Interviewer: A histidine on one helix of the target, Paenibacillus bacillithiol system redox-active protein YtxJ, offers a binder both hydrogen bonds and a ring to lean against.

The target sequence is: MHALPIIATEEQLIHMIQQSDERPLWLFKYSSNCGSSRIAHIALNQFLTKYPHLSSRFSFAVVRVLEEKALSEKVTKILEIPHKSPQILLVHKQKVVWNSSHQQINSLQLSQLAQHFLQQHPTI

The starting minibinder is: SFSREQRLAYMRDLIRDLLILLLEDPKITDPELREKMREVLKIVDTASIEEVARRAKEVLKLVAEKNPDAAKDAAMFIEMIEDVVNDQ

Co-folded model of the target and the binder:
Amino acid sequence: MHALPIIATEEQLIHMIQQSDERPLWLFKYSSNCGSSRIAHIALNQFLTKYPHLSSRFSFAVVRVLEEKALSEKVTKILEIPHKSPQILLVHKQKVVWNSSHQQINSLQLSQLAQHFLQQHPTI
Amino acid sequence: SFSREQRLAYMRDLIRDLLILLLEDPKITDPELREKMREVLKIVDTASIEEVARRAKEVLKLVAEKNPDAAKDAAMFIEMIEDVVNDQ
Repeated sequence: MHALPIIATEEQLIHMIQQSDERPLWLFKYSSNCGSSRIAHIALNQFLTKYPHLSSRFSFAVVRVLEEKALSEKVTKILEIPHKSPQILLVHKQKVVWNSSHQQINSLQLSQLAQHFLQQHPTI
Repeated sequence: SFSREQRLAYMRDLIRDLLILLLEDPKITDPELREKMREVLKIVDTASIEEVARRAKEVLKLVAEKNPDAAKDAAMFIEMIEDVVNDQ
């Protein structure tokens, strides 16, 4: 889990959401030329590398808001969550169980959320 | 189900965001280092991933040398870049 895959097709998006039945998904809606996304982007990567015991329990994927606009709109429809950018979503059993659009989110906050979620779902 | 090209596109985005944030960091003051960061940004989307990765790693090593508080994070991103580029 060294790099976050960019979702490029509707089939890939639907597959990742369906797989959240078994393995919870961190889905990142990202704008590559938008400054507000950069802090969240780095925080997510720091979470991956600084907290591998926690982060290894999740799947991760990225939807680029501008380059894959139709996929970004599909996320909004499937998961029934209003679009924001940046937006970090935690998806479990095909539903958003947590989200943030805060520009200042950091890897410690993500690790605390991940730990809390896993404590409430010990079979994961 | 995810291609190498999808993973490599992510790496270019990561390098871009990291270098932009470093250029915005008031603690990163060395003008030659800052110019090297800008040079990588100019080619991040167009050069081969091997060239982008090599130059990004060189810049991150200089960041670590000149800014000790950033050295641990710089080493972490260097390792991540190596893992992605070396992944077949």

Designer: Every structure and binding effect here is computed, not measured.

Interviewer: Binder leucine 21, on helix 1, rests against target Arg38, Ile39 and Ile42. Is leucine 21 to glutamate harmful or helpful?

Designer: Very harmful, the predictions say. No reliable binding arrangement emerges, probably because a charge suits those isoleucines poorly. The starting design remains the baseline, our best so far.

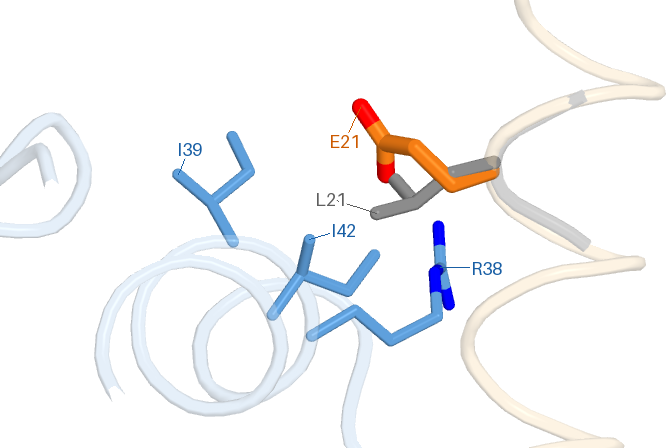
Leucine 21 to glutamate near target Arg38, Ile39 and Ile42, with the old side chain gray, the new orange and target residues blue. In every panel, a dashed line is a polar contact in that particular model; some don't hold up in repeat predictions, and the text doesn't count them.

Interviewer: On binder helix 4, phenylalanine 77 touches target Ile42. Is phenylalanine 77 to serine tolerated without loss of affinity?

Designer: No, predicted affinity falls. The binder's placement becomes uncertain; small, polar serine likely leaves Ile42 poorly covered.

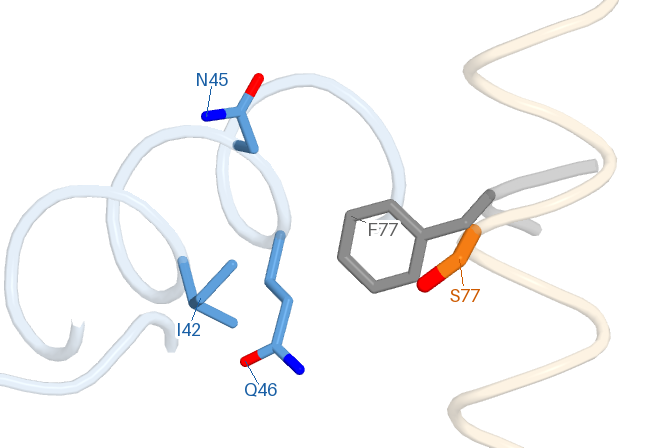
Phenylalanine 77 to serine near target Ile42, Asn45 and Gln46.

Interviewer: Nearby, binder methionine 80 meets target Asn45. Does methionine 80 to alanine weaken or strengthen binding?

Designer: It weakens predicted binding. Alanine keeps no consistent contact, apparently being too short to reach.

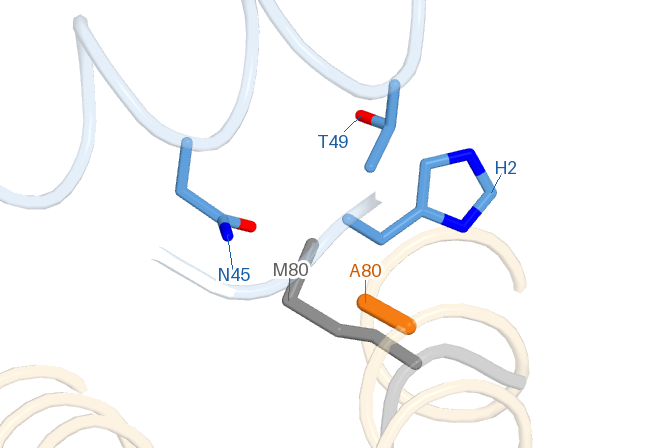
Methionine 80 to alanine near target His2, Asn45 and Thr49.

Interviewer: Binder leucine 14, on helix 1, lies against that target histidine, His41, and Asn45. Does leucine 14 to serine hurt or help?

Designer: It hurts the modelled complex badly. The candidate finds no convincing fit, suggesting that leucine's nonpolar bulk matters.

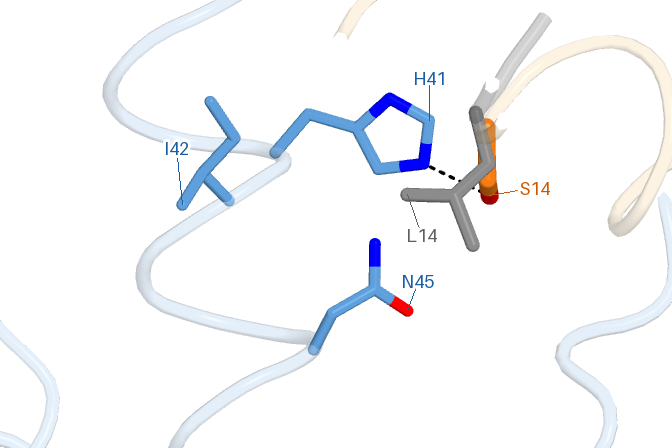
Leucine 14 to serine near target His41, Ile42 and Asn45.

Interviewer: A turn away, binder tyrosine 10 touches target Ala3, Leu4, Ile6, His41 and Val62, and hydrogen-bonds to His41 and Asn45. Is tyrosine 10 to phenylalanine tolerated?

Designer: Yes, and predicted affinity even improves. The ring gives up those hydrogen bonds and Ala3 but gains target Phe28 and Tyr30, while binder Gln6 adds a backbone-to-backbone hydrogen bond with target Ile6. Without its hydroxyl, the ring probably settles better among nonpolar neighbors. This becomes the baseline.

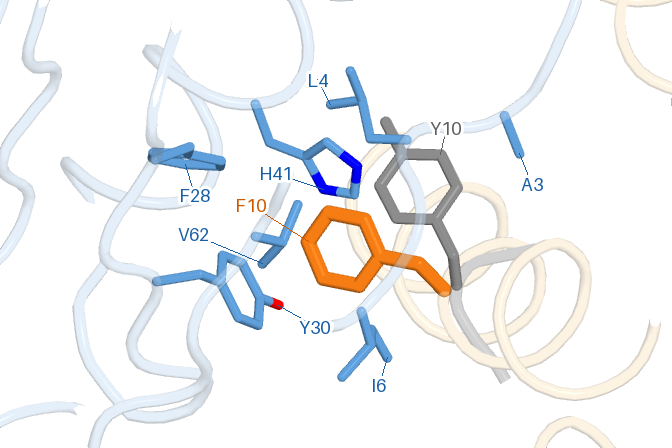
Tyrosine 10 to phenylalanine near target Leu4, Ile6, Phe28, Tyr30, His41 and Val62.

Interviewer: That binder glutamine, early in helix 1, also touches target Ala8 and hydrogen-bonds to Gln12. Does glutamine 6 to isoleucine weaken or strengthen binding?

Designer: Neither; predicted binding is about steady. Isoleucine leans on target Ile6, perhaps offsetting the lost hydrogen bonds and the binder's lost contacts with target Met16 and Phe28. The baseline keeps glutamine.

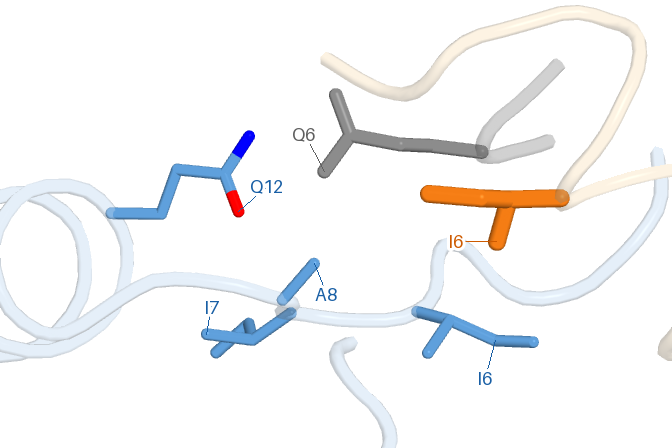
Glutamine 6 to isoleucine near target Ile6, Ile7, Ala8 and Gln12.

Interviewer: Aspartate 87, in the binder's tail, has no lasting target contact. Is aspartate 87 to glutamate harmful or helpful?

Designer: Neither; it is predicted to be roughly neutral. Glutamate only grazes target His2, probably too lightly to matter, and isn't kept.

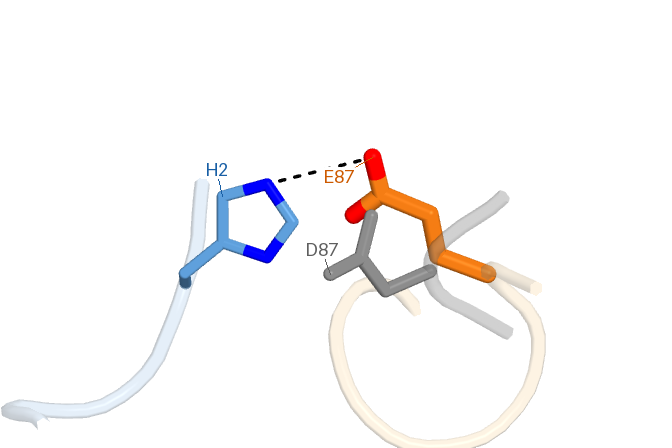
Aspartate 87 to glutamate near target His2.

Interviewer: Alanine 9, on binder helix 1, just brushes target Ile6. Does affinity survive alanine 9 to glutamate?

Designer: Yes, and computed affinity rises. Glutamate lies against target Ile6 and Arg64, forming a salt bridge with the arginine. Added reach and complementary charge plausibly both help. The edit joins the baseline.

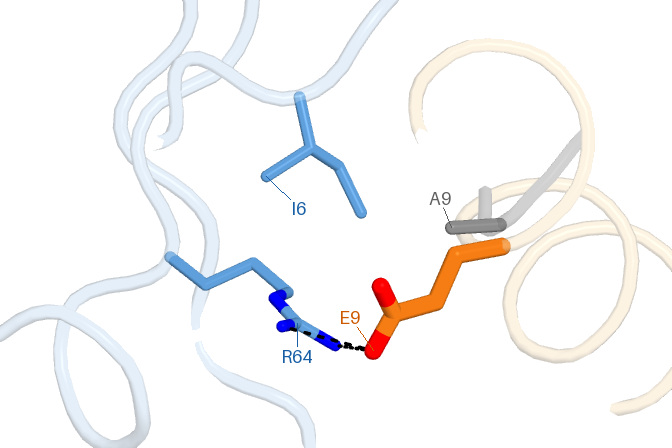
Alanine 9 to glutamate near target Ile6 and Arg64.

Interviewer: Phenylalanine 2, in the binder's opening loop, nestles among target Pro5, Ile7, Gln12 and Met16. Does phenylalanine 2 to valine weaken or strengthen binding?

Designer: It greatly weakens predicted binding. Valine reaches only Pro5, and binder Gln6 and Glu9 lose contacts too. The large ring seems to anchor this end.

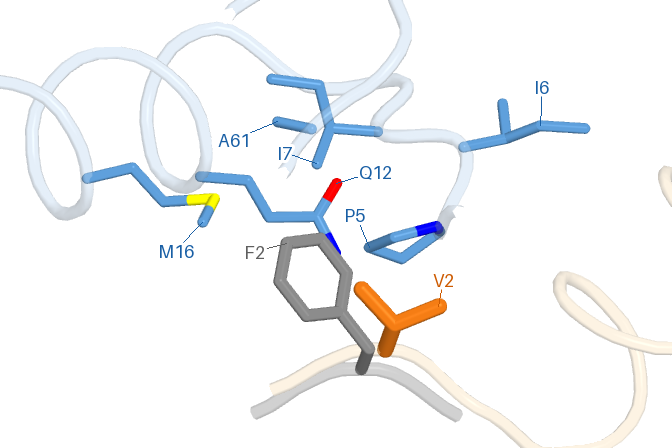
Phenylalanine 2 to valine near target Pro5, Ile7, Gln12 and Met16.

Interviewer: Back beside target His41 and Asn45, is binder leucine 14 to glutamate harmful or helpful?

Designer: Severely harmful, as modelled. No dependable arrangement appears. As with serine, a polar group seems a poor substitute for leucine's close packing.

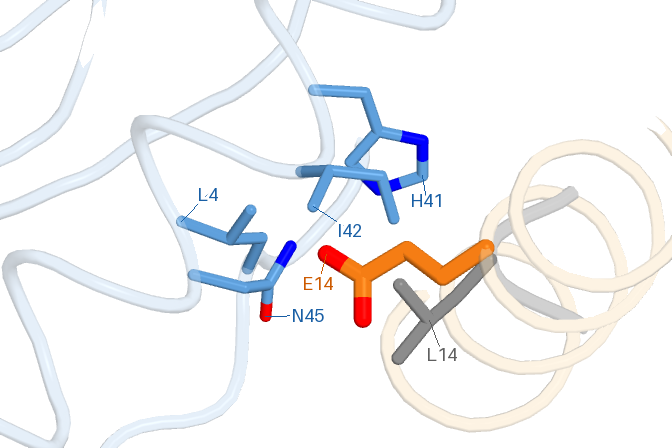
Leucine 14 to glutamate, overlaid on the earlier design's pose, near target Leu4, His41, Ile42 and Asn45.

Interviewer: Leucine 18, on binder helix 1, touches target Ile42. Is leucine 18 to isoleucine tolerated?

Designer: Yes, with predicted affinity about unchanged. The similarly greasy isoleucine still meets Ile42. Elsewhere, gains at target Met1, Gln46 and Thr49 may balance a lost Arg38 contact and Lys50 salt bridge. The baseline keeps leucine.

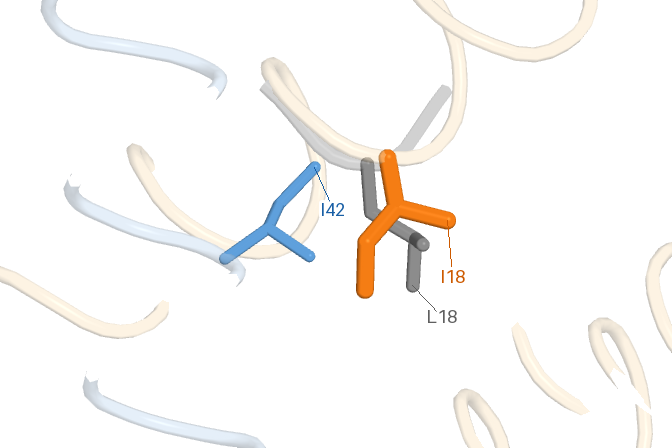
Leucine 18 to isoleucine near target Ile42.

Interviewer: Methionine 76, on binder helix 4, lies along target Gln46, Thr49 and Lys50. Does methionine 76 to tyrosine weaken or strengthen binding?

Designer: Predicted binding weakens sharply. The candidate can't be placed with confidence; perhaps a rigid ring won't fit where flexible methionine does.

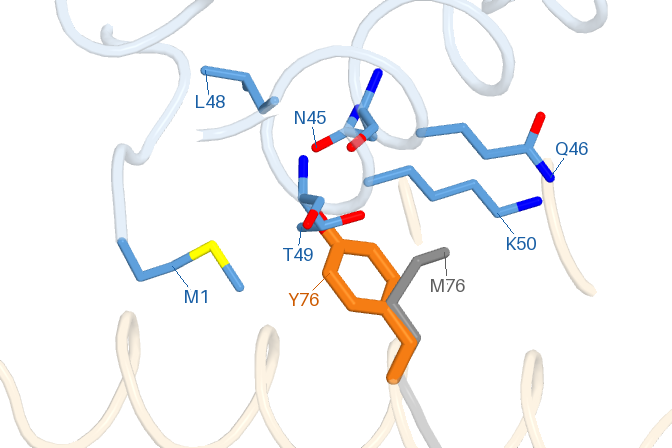
Methionine 76 to tyrosine, overlaid on the earlier design's pose, near target Gln46, Thr49 and Lys50.

Interviewer: Binder phenylalanine 2 still sits among target Pro5, Ile7, Gln12 and Met16. Does phenylalanine 2 to leucine hurt or help?

Designer: It hurts the predicted complex greatly, leaving its arrangement unresolved. Taken with valine, this suggests the patch needs a broad ring as well as hydrophobicity.

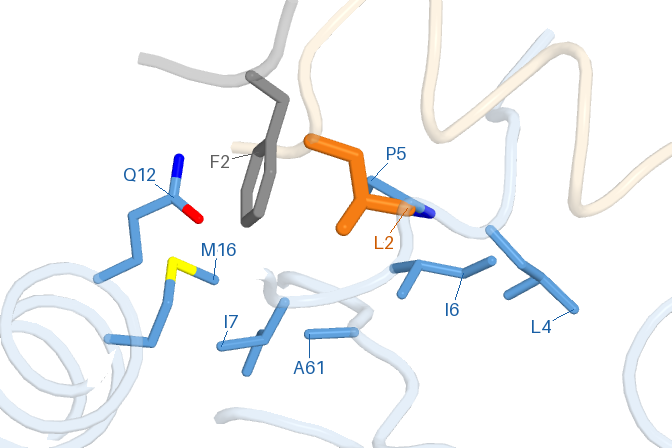
Phenylalanine 2 to leucine, overlaid on the earlier design's pose, near target Pro5, Ile7, Gln12 and Met16.

Interviewer: Aspartate 17, on binder helix 1, hydrogen-bonds to target Tyr30 and His41 and forms a salt bridge with Arg38. Is aspartate 17 to histidine tolerated?

Designer: No, much predicted affinity is lost. Histidine keeps the hydrogen bonds but not the salt bridge. The binder shifts, its Leu21 and Phe77 leaving target Ile42 and its Asp73 unpairing from target Lys50. Aspartate's charge and compactness probably both matter.

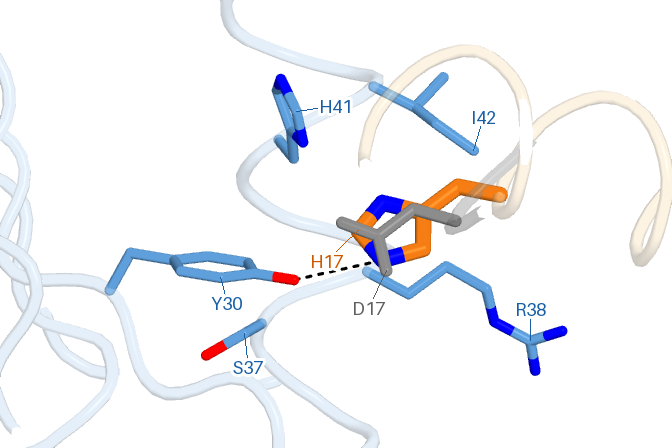
Aspartate 17 to histidine near target Tyr30, Arg38, His41 and Ile42.

Interviewer: Binder phenylalanine 10 now contacts target Leu4, Ile6, Phe28, Tyr30, His41, Val62 and Arg64. Does phenylalanine 10 to leucine weaken or strengthen binding?

Designer: It drastically weakens modelled binding. The binder moves, placing leucine against target Ala3, Leu4, Leu48 and Thr49, while binder Phe2 leaves target Pro5 and Ile7. An aromatic ring here apparently holds the helix in position.

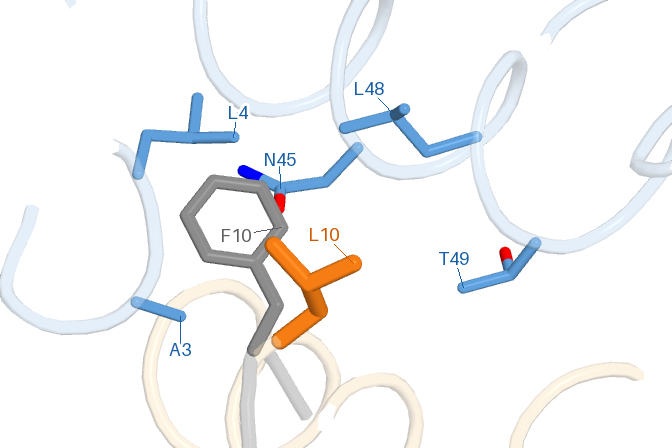
Phenylalanine 10 to leucine, with the old binder overlaid on the new pose, near target Ala3, Leu4, Leu48 and Thr49.

Interviewer: Binder methionine 80 now touches target Asn45 and Thr49. Is methionine 80 to tyrosine harmful or helpful?

Designer: Very helpful, by prediction. Tyrosine keeps those contacts, reaches target Met1 and hydrogen-bonds to the backbone of target His2, while binder Phe77 gains target Asn45. The long, hydroxyl-tipped side chain likely bridges a gap that methionine and alanine leave open. This becomes the baseline.

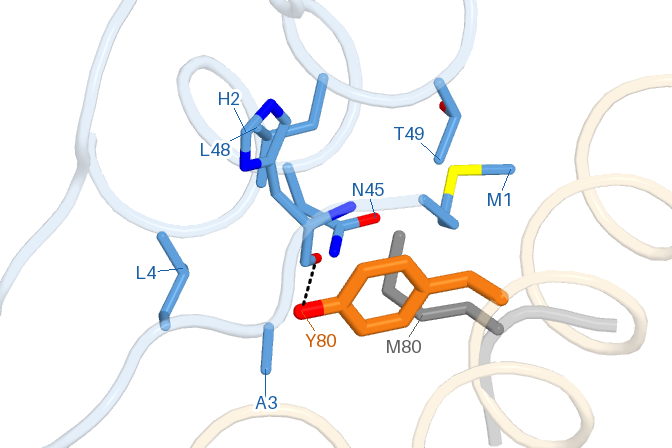
Methionine 80 to tyrosine near target Met1, His2, Asn45 and Thr49.

Interviewer: Which candidate is best overall?

Designer: That one, combining tyrosine 10 to phenylalanine, alanine 9 to glutamate and methionine 80 to tyrosine. It is predicted to bind far better than the start, with a confidently modelled interface.

Its sequence is: SFSREQRLEFMRDLIRDLLILLLEDPKITDPELREKMREVLKIVDTASIEEVARRAKEVLKLVAEKNPDAAKDAAMFIEYIEDVVNDQ

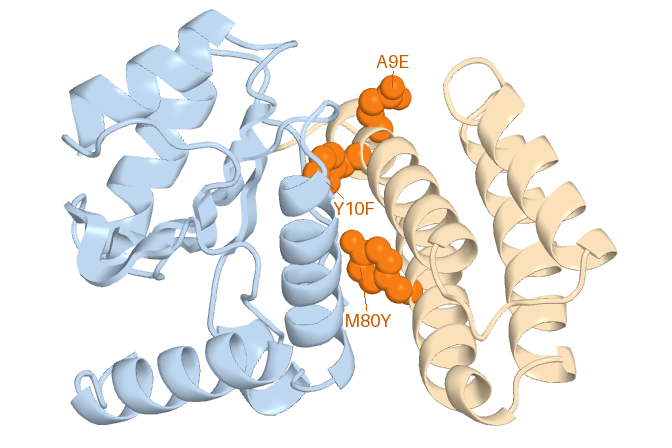
The whole final complex, with the target pale blue, the binder pale orange and side chains that differ from the start as orange spheres.

Interviewer: What does this target want from a binder?

Designer: The predictions favor aromatic anchors: binder Phe2 against target Pro5, Ile7 and Met16, binder Phe10 beside target Phe28, Tyr30 and His41, and binder Tyr80 reaching the target's amino terminus. They favor nonpolar Leu14, Leu21, Met76 and Phe77 on the binder, facing the target's helix from Arg38 to Lys50, with leucine or isoleucine at binder position 18.

Acidic side chains suit binder position 17, opposite target Arg38, and position 9, although Glu9's salt bridge is absent from the final model, leaving the role of its charge uncertain. Binder positions 6 and 87 appear more forgiving. The predictions argue against shrinking the anchors, putting polar residues at binder positions 14, 21 or 77, and introducing histidine at 17 or tyrosine at 76.